The starting design is a 65-residue minibinder aimed at a DUF2019 domain-containing protein from Prevotella. It has no reliably placed position on that target. All structures and outcomes here come from model predictions, and none has been measured in an experiment.

Target: MKKITSNDEALKLFEESSIKHSEASETGEYKKCNKNHDIIIACILYLYDSQQLKLLEPFLEHPHVGVRLWAAFVLLSIEREKAEEVLRDIQNGPYGILRGNALYTLKELEKGNLKFPWQWARKEKK

Starting binder: MRTRTIYARVVIYVDDETKDVYVLLRVPEDLDVEKIIERAIEEAREQYPGADVVHVSLSDANPEN

Backbone model:
């Protein structure tokens, strides 16, 4: 696991890993997909702990769909309307399997069941 | 009918812990993503009945390229 030491590093890794996750999701490289998923979660947790999730806002307009997907997921917690619009655009766009990730997020949001990585990705036994 | 393989990472919450359940699905190539998600959750709940699903991530797992 890479150690994240700054907000700038977290943002760079978030962007890089969101792209790699998306590309691996479409090429069937699921081990690479899982690796980058873990990196993305670590970036999210770093930014959450720093109270800097807002720094992801520009990524809602990123040219790569993978970056928009992950940023919108996280930003549902602080900018729901903007983030929800991005997720709906992804769901209705030509993005293959990534549409399923957007769909799941929106369905859980509508039910009031959506949980964020800082709620489930931490090992509380420590 | 052409099929594709979908790999799903289903994160569940059980007894104040999270677990990753990895599901490999073979589905018709044109199956709606909504149905793919339903199958992934169903498979995870066969392994952990009553599990609280907190996250699902899908990817293609096409071994033939």
């Amino acid at each position: 696991m890479k150690k994240i030491t700054s907000n700038d590093e977290a943002l760079k890794l978030f962007e890089e890993s969101s792209i790699k996750h998306s590309e691996a999701s479409e090429t069937g490289e699921y081990k690479k997909c899982n690796k980058n998923h873990d990196i993305i979660i670590a970036c999210i947790l770093y930014l959450y702990d720093s109270q800097q999730l807002k720094l992801l806002e520009p990524f809602l307009e990123h040219p790569h769909v993978g970056v928009r997907l992950w940023a919108a997921f996280v930003l549902l917690s602080i900018e729901r309307e903007k983030a929800e619009e991005v997720l709906r655009d992804i769901q209705n766009g030509p993005y293959g399997i990534l549409r399923g990730n957007a769909l799941y997020t929106l369905k859980e949001l509508e039910k009031g069941n959506l949980k964020f990585p800082w709620q489930w990705a931490r090992k509380e036994k420590k | 009918m052409r099929t594709r393989t979908i790999y799903a990472r289903v994160v569940i919450y059980v007894d104040d812990e999270t677990k990753d359940v990895y599901v490999l699905l073979r589905v018709p190539e044109d199956l709606d993503v909504e149905k793919i998600i339903e199958r992934a959750i169903e498979e995870a709940r066969e392994q952990y009945p009553g599990a609280d699903v907190v996250h699902v991530s899908l990817s293609d797992a096409n071994p033939e390229n």

Each mutant carries substitutions in the binder and is compared with the baseline, the best design up to that point.

## Mutant 1: D60→N

Q: Is D60→N predicted to be affinity-enhancing, affinity-reducing or affinity-neutral?

A: Affinity-enhancing, and the mutant becomes the baseline. The binder now has a defined pose, in which N60, on strand 3, pairs backbone to backbone with target S25 and hydrogen-bonds to the backbone of target E26. Asparagine is about the size of aspartate but uncharged, so it may sit more comfortably beside that acidic target residue.

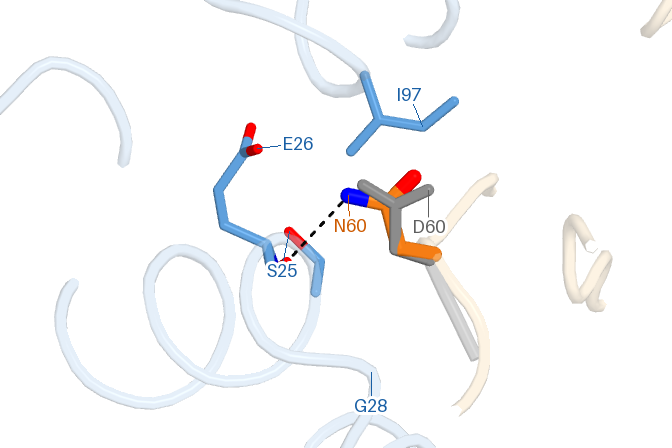
D60→N near target S25, E26, G28 and I97, with the old side chain gray, the new one orange and target residues blue. Only one of the repeated predictions is pictured each time, with dashes for its possible hydrogen bonds; a bond that most other predictions lack is treated as absent in the text.

## Mutant 2: S57→L and A61→R

Q: Do S57→L and A61→R weaken predicted binding?

A: Yes, they do, and the baseline stays. Binder S57, on strand 3, only grazes target H21, H37 and N101, while A61, in the following loop, rests on target Y30. With both enlarged, the binder no longer docks convincingly. Crowding is a plausible cause, but either substitution could be responsible.

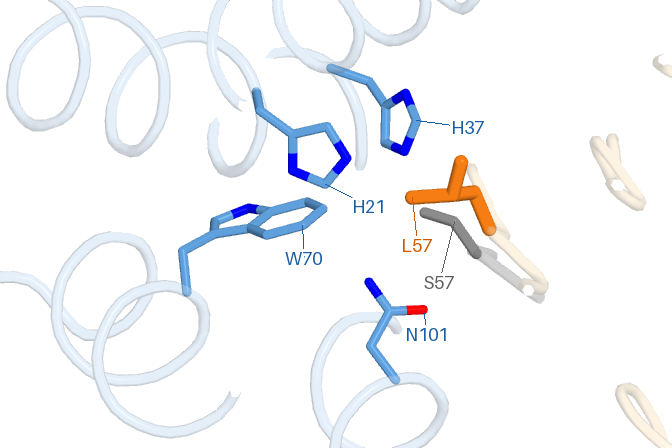
S57→L with target H21, H37, W70 and N101.

## Mutant 3: Y22→L and V53→S

Q: Can I order Y22→L with V53→S without expecting to lose binding?

A: Yes, predicted binding holds steady, though the baseline is not replaced. On strand 2, Y22 lies against target N34, which leucine hardly reaches. On strand 3, serine turns the faint contact of V53 with target Y104 into hydrogen bonding. Elsewhere, binder H55 gains contact with target W70, and binder T18 loses its packing and hydrogen bond with target A121. The gains and losses may cancel.

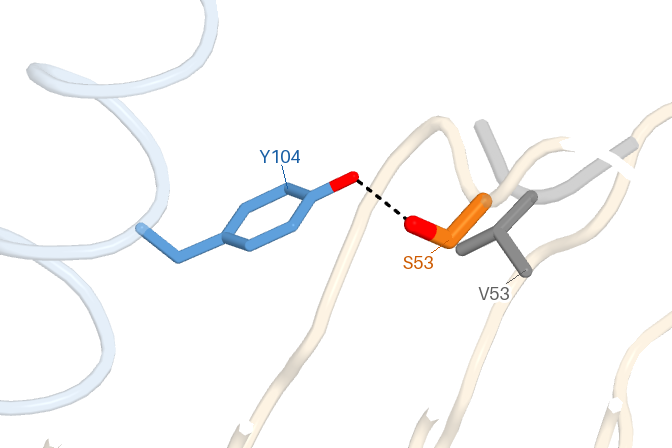
V53→S beside target Y104.

## Mutant 4: Y22→F and V33→H

Q: Do Y22→F and V33→H sacrifice predicted binding strength?

A: No, predicted strength improves, and both enter the baseline. On helix 1, V33 touches only target G100, whereas histidine covers target I97, R99 and G100 and hydrogen-bonds to the G100 backbone. Glycine has no side chain, which may leave room for a ring. Meanwhile, F22 keeps only a faint contact with target N34, binder T18 leaves target A121, and binder E34 loosens from target L103. The wider reach of H33 is an appealing explanation, but the substitutions are not tested separately.

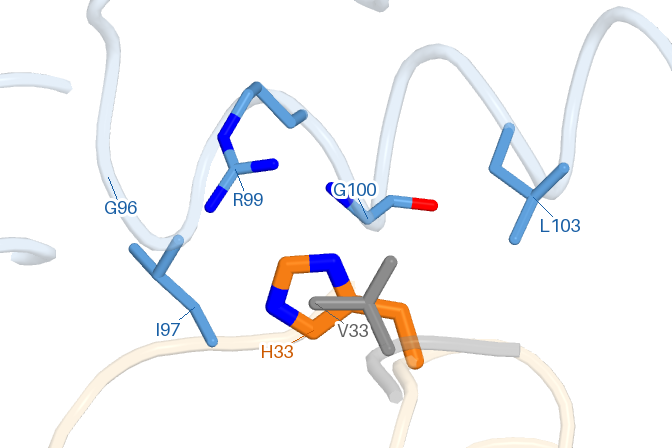
V33→H with target G96, I97, R99, G100 and L103.

## Mutant 5: E34→R

Q: How does E34→R change predicted binding?

A: It leaves it much as it is, and the baseline keeps glutamate. Binder E34, on helix 1, brushes target L103 and K107, and arginine brushes only L103. Tolerance of a charge reversal suggests that this position contributes little in this baseline.

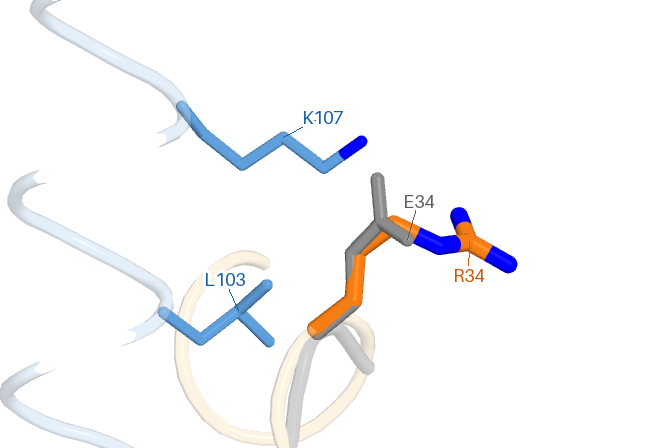
E34→R near target L103 and K107.

## Mutant 6: R9→A

Q: How does R9→A compare with the baseline?

A: It is predicted to underperform by a wide margin and is discarded. From strand 1, R9 forms a salt bridge with target D38, packs against and hydrogen-bonds to target H37, and hydrogen-bonds to the backbone of target N34. Alanine keeps no lasting contact. Arginine's reach, positive charge and hydrogen-bond donors appear to make it an anchor on this polar patch.

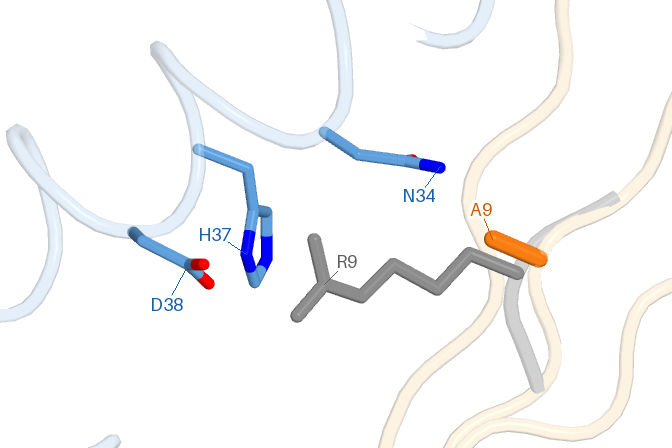
R9→A opposite target N34, H37 and D38.

## Mutant 7: V56→A

Q: Which category is predicted for V56→A: affinity-enhancing, affinity-reducing or affinity-neutral?

A: Affinity-reducing, so valine stays. Both residues, on strand 3, lie against target Y104. Alanine offers less nonpolar surface, however, and probably covers the aromatic ring less well.

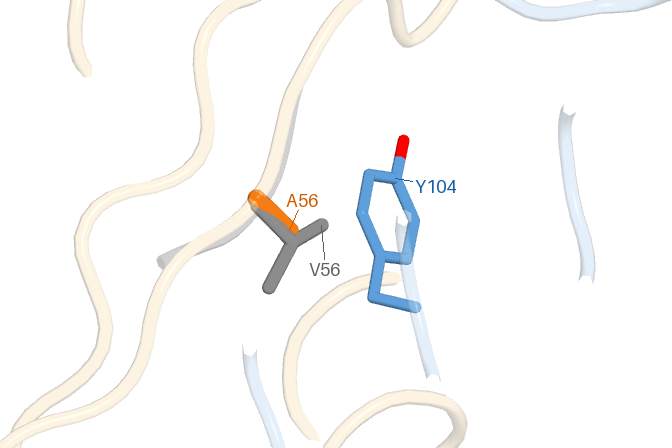
V56→A against target Y104.

## Mutant 8: V56→L

Q: Is V56→L expected to weaken binding?

A: No, it is expected to strengthen it, and L56 joins the baseline. The partner is still target Y104. The predicted order is now leucine, then valine, then alanine, which suggests that a larger aliphatic side chain fills the space beside the ring better. A contact can improve without gaining a new partner.

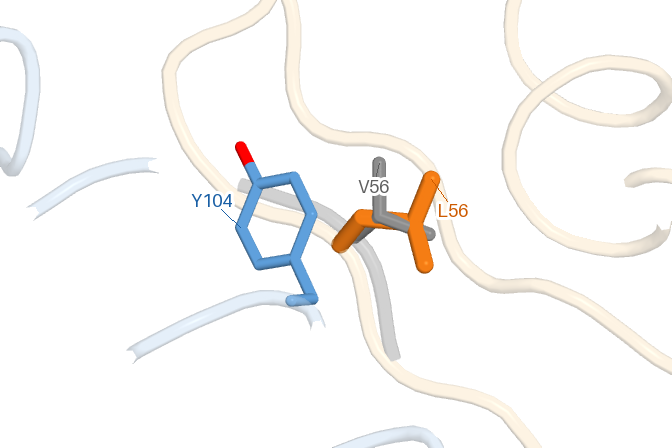
V56→L against target Y104.

## Mutant 9: L56→V and L58→F

Q: Can I order L56→V with L58→F and expect binding to hold?

A: No, predicted binding drops, and the baseline keeps both leucines. These strand 3 positions retain their partners: 56 meets target Y104, while 58 packs against target I97 and G100 and hydrogen-bonds through its backbone to target N101. Binder I6 gains contact with target I97 and binder S59 bonds to the target S25 backbone, but binder H33 loses its hydrogen bond to target G100. Undoing the previous gain at 56 could explain the drop, so the effect of F58 remains uncertain.

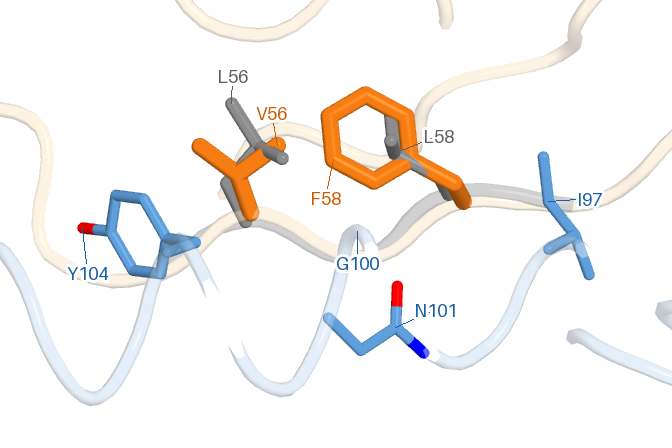
L58→F and L56→V with target I97, G100, N101 and Y104.

## Mutant 10: H33→F and N60→L

Q: Do H33→F and N60→L cost any predicted binding strength?

A: No, predicted strength is about the same, and the baseline stands. F33 covers target I97, R99 and G100 as histidine does, without the hydrogen bond. L60 retains the backbone pairing with target S25, which needs no particular side chain, and trades the hydrogen bond to target E26 for packing on E26 and I97. Both substitutions may be harmless, or one may offset the other.

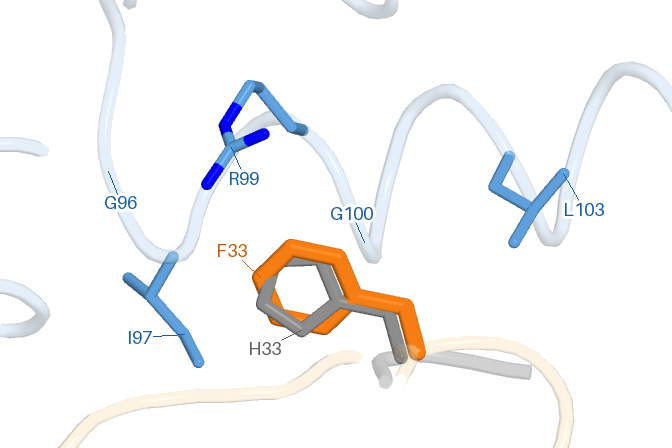
H33→F with target G96, I97, R99, G100 and L103.

## Mutant 11: H33→F and V54→L

Q: Briefly, what do H33→F and V54→L do to predicted binding?

A: They boost it, and both are carried forward. F33 again keeps the packing of histidine while giving up its hydrogen bond. On strand 3, L54 meets target K115 and W120 just as valine does, perhaps more snugly. Binder Y13 also gains packing on target R122, and binder D52 forms a salt bridge with it. Neither substitution can take sole credit, but the histidine hydrogen bond appears dispensable.

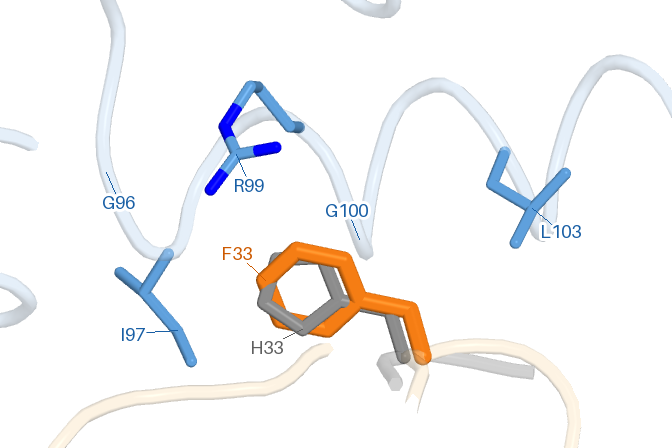
H33→F beside target G96, I97, R99, G100 and L103.

## Mutant 12: F22→L and S59→L

Q: How does the mutant with F22→L and S59→L measure up to the baseline?

A: It is predicted to underperform, and neither substitution is kept. Position 22 moves from grazing target N34 to packing on target Y30. On strand 3, S59 touches target S25, and leucine extends this to target Y30 and C33. Binder R9 gains contacts with target N34, but binder Y7 loses its hydrogen bond there, and binder D20 comes close to target D38. That lost bond and the repulsion between acidic side chains may outweigh the added packing.

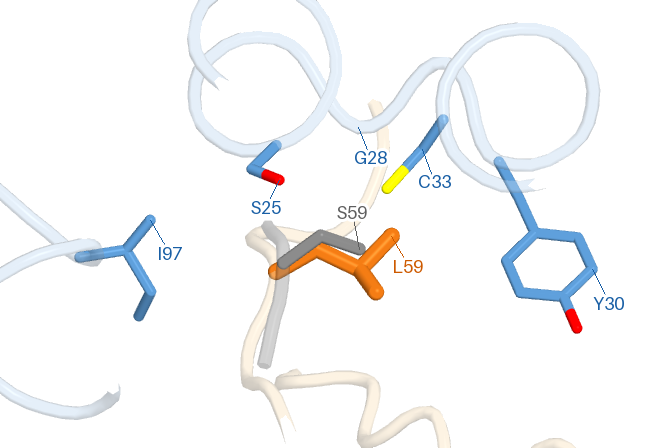
S59→L with target S25, G28, Y30, C33 and I97.

## Mutant 13: S59→N

Q: Does the prediction class S59→N as affinity-enhancing, affinity-reducing or affinity-neutral?

A: Affinity-neutral, so serine remains. Asparagine keeps the packing on target S25 and adds a hydrogen bond to it. Binder L58 also bonds to S25 through its backbone, and binder N60 packs on target E26, while the salt bridge from binder D52 to target R122 disappears. New hydrogen bonds may bring little when they replace bonds to water.

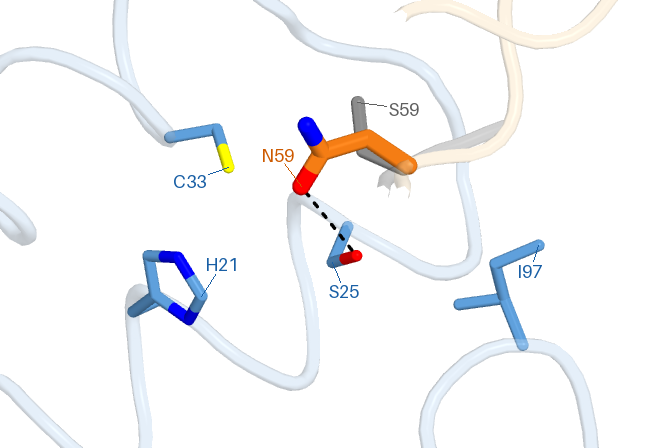
S59→N with target H21, S25, C33 and I97.

## Mutant 14: Y7→Q

Q: Does Y7→Q weaken binding in the model?

A: No, modelled binding strengthens, and Q7 enters the baseline. On strand 1, Y7 packs on target Y30 and N34 and hydrogen-bonds to N34. Glutamine keeps the Y30 contact and the hydrogen bond. Binder I6, F22 and S59 now pack on target I97, N34 and C33 respectively, while binder Y13 and D52 let go of target R122. The slimmer, more flexible side chain may allow its neighbours to settle closer.

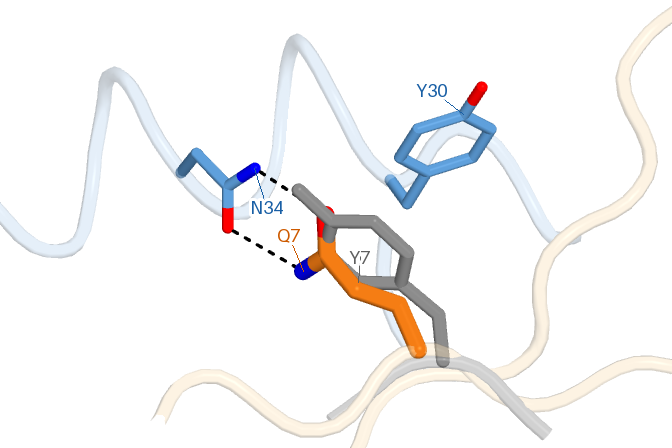
Y7→Q beside target Y30 and N34.

## Mutant 15: H55→N

Q: Could I order H55→N without an expected loss of binding?

A: Yes, binding is expected to hold steady, and the baseline retains histidine. H55, on strand 3, lies against target F73 and W120, while the smaller asparagine meets only W120. The F73 contact therefore seems to add little.

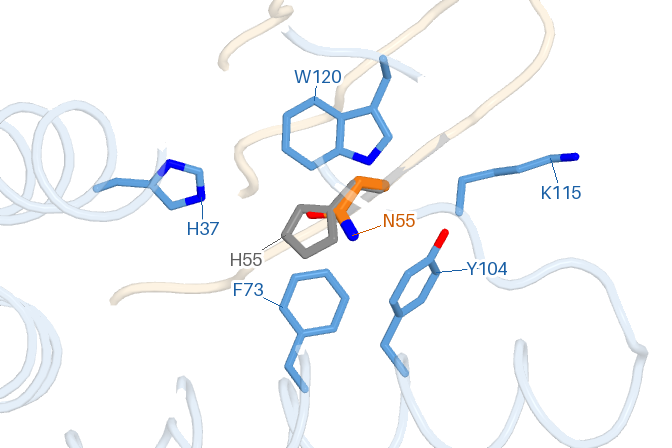
H55→N with target H37, F73, Y104, K115 and W120.

## Mutant 16: S59→N

Q: Now that the baseline carries Q7, does S59→N sacrifice predicted binding strength?

A: No, predicted strength is preserved, and serine again stays. Both side chains pack on target S25 and C33, and this time asparagine adds no hydrogen bond. Either small polar residue seems adequate here.

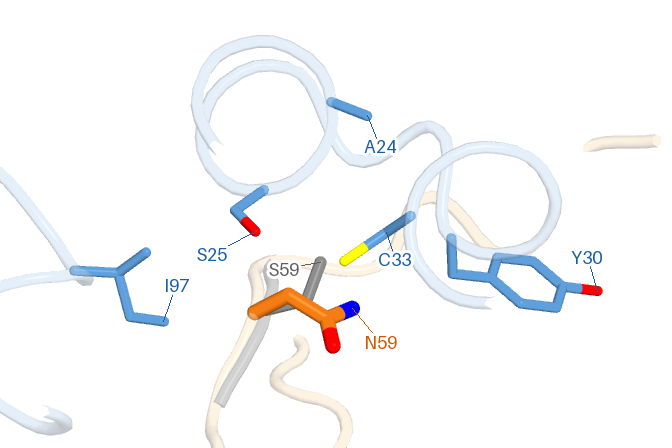
S59→N with target A24, S25, Y30, C33 and I97.

## Mutant 17: S57→T

Q: In short, how does S57→T affect predicted binding?

A: It leaves it essentially unchanged and is not adopted. Binder S57 skims target H37 and N101. Threonine packs more fully on N101, and binder H55 gains contact with target W70. There appears to be room for an extra methyl group, but no clear benefit.

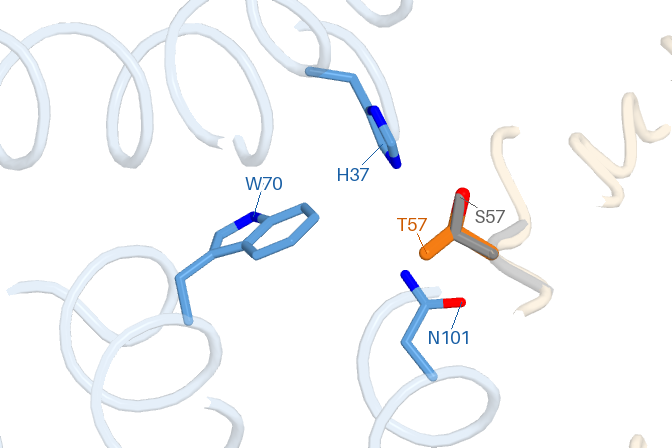
S57→T with target H37, W70 and N101.

## The resulting design

The best design overall is mutant 14, which has a confidently modelled interface and is predicted to bind far better than the start. Its net substitutions are Y7→Q, Y22→F, V33→F, V54→L, V56→L and D60→N.

Final binder: MRTRTIQARVVIYVDDETKDVFVLLRVPEDLDFEKIIERAIEEAREQYPGADVLHLSLSNANPEN

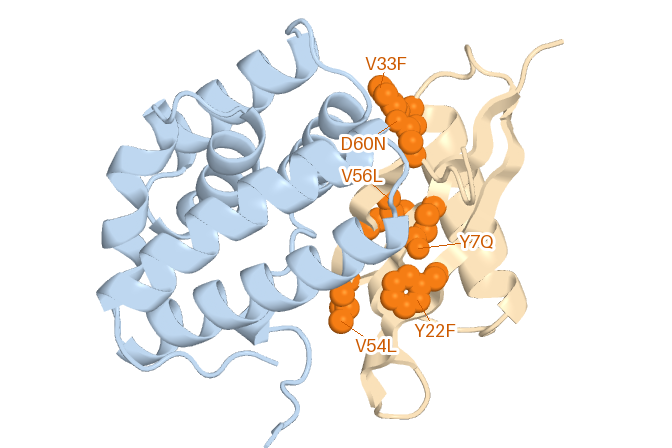
The whole final complex, with the target pale blue, the binder pale orange and side chains that differ from the start as orange spheres.

## What this target wants

The predictions favor a polar anchor on strand 1. Arginine at binder position 9 engages target N34, H37 and D38, and glutamine does better than tyrosine at position 7, beside target Y30 and N34.

They also favor nonpolar cover from strand 3 and helix 1. Leucine is the best residue tried at binder position 56, against target Y104, which binder I37 also touches. Binder F33 and L58 cover target I97 and G100, and binder L54 and V11 meet target W120, although the individual value of these residues is not established.

At the end of strand 3, uncharged asparagine is favored over aspartate at binder position 60, where it bonds to the backbone of target S25 and E26. The following loop continues the interface, with binder A61 on target Y30 and binder N62 bonding to the backbone of target T27 and G28. Small polar residues suffice at binder positions 57 and 59. Positions 34 and 55 tolerate the substitutions tried, even though binder E34 forms a salt bridge with target K107 in the final model.

The predictions argue against trimming binder R9 or shrinking L56. They also advise caution with bulk at binder positions 57, 58, 59 and 61, and with bringing acidic residues near target D38, though that evidence comes only from paired substitutions.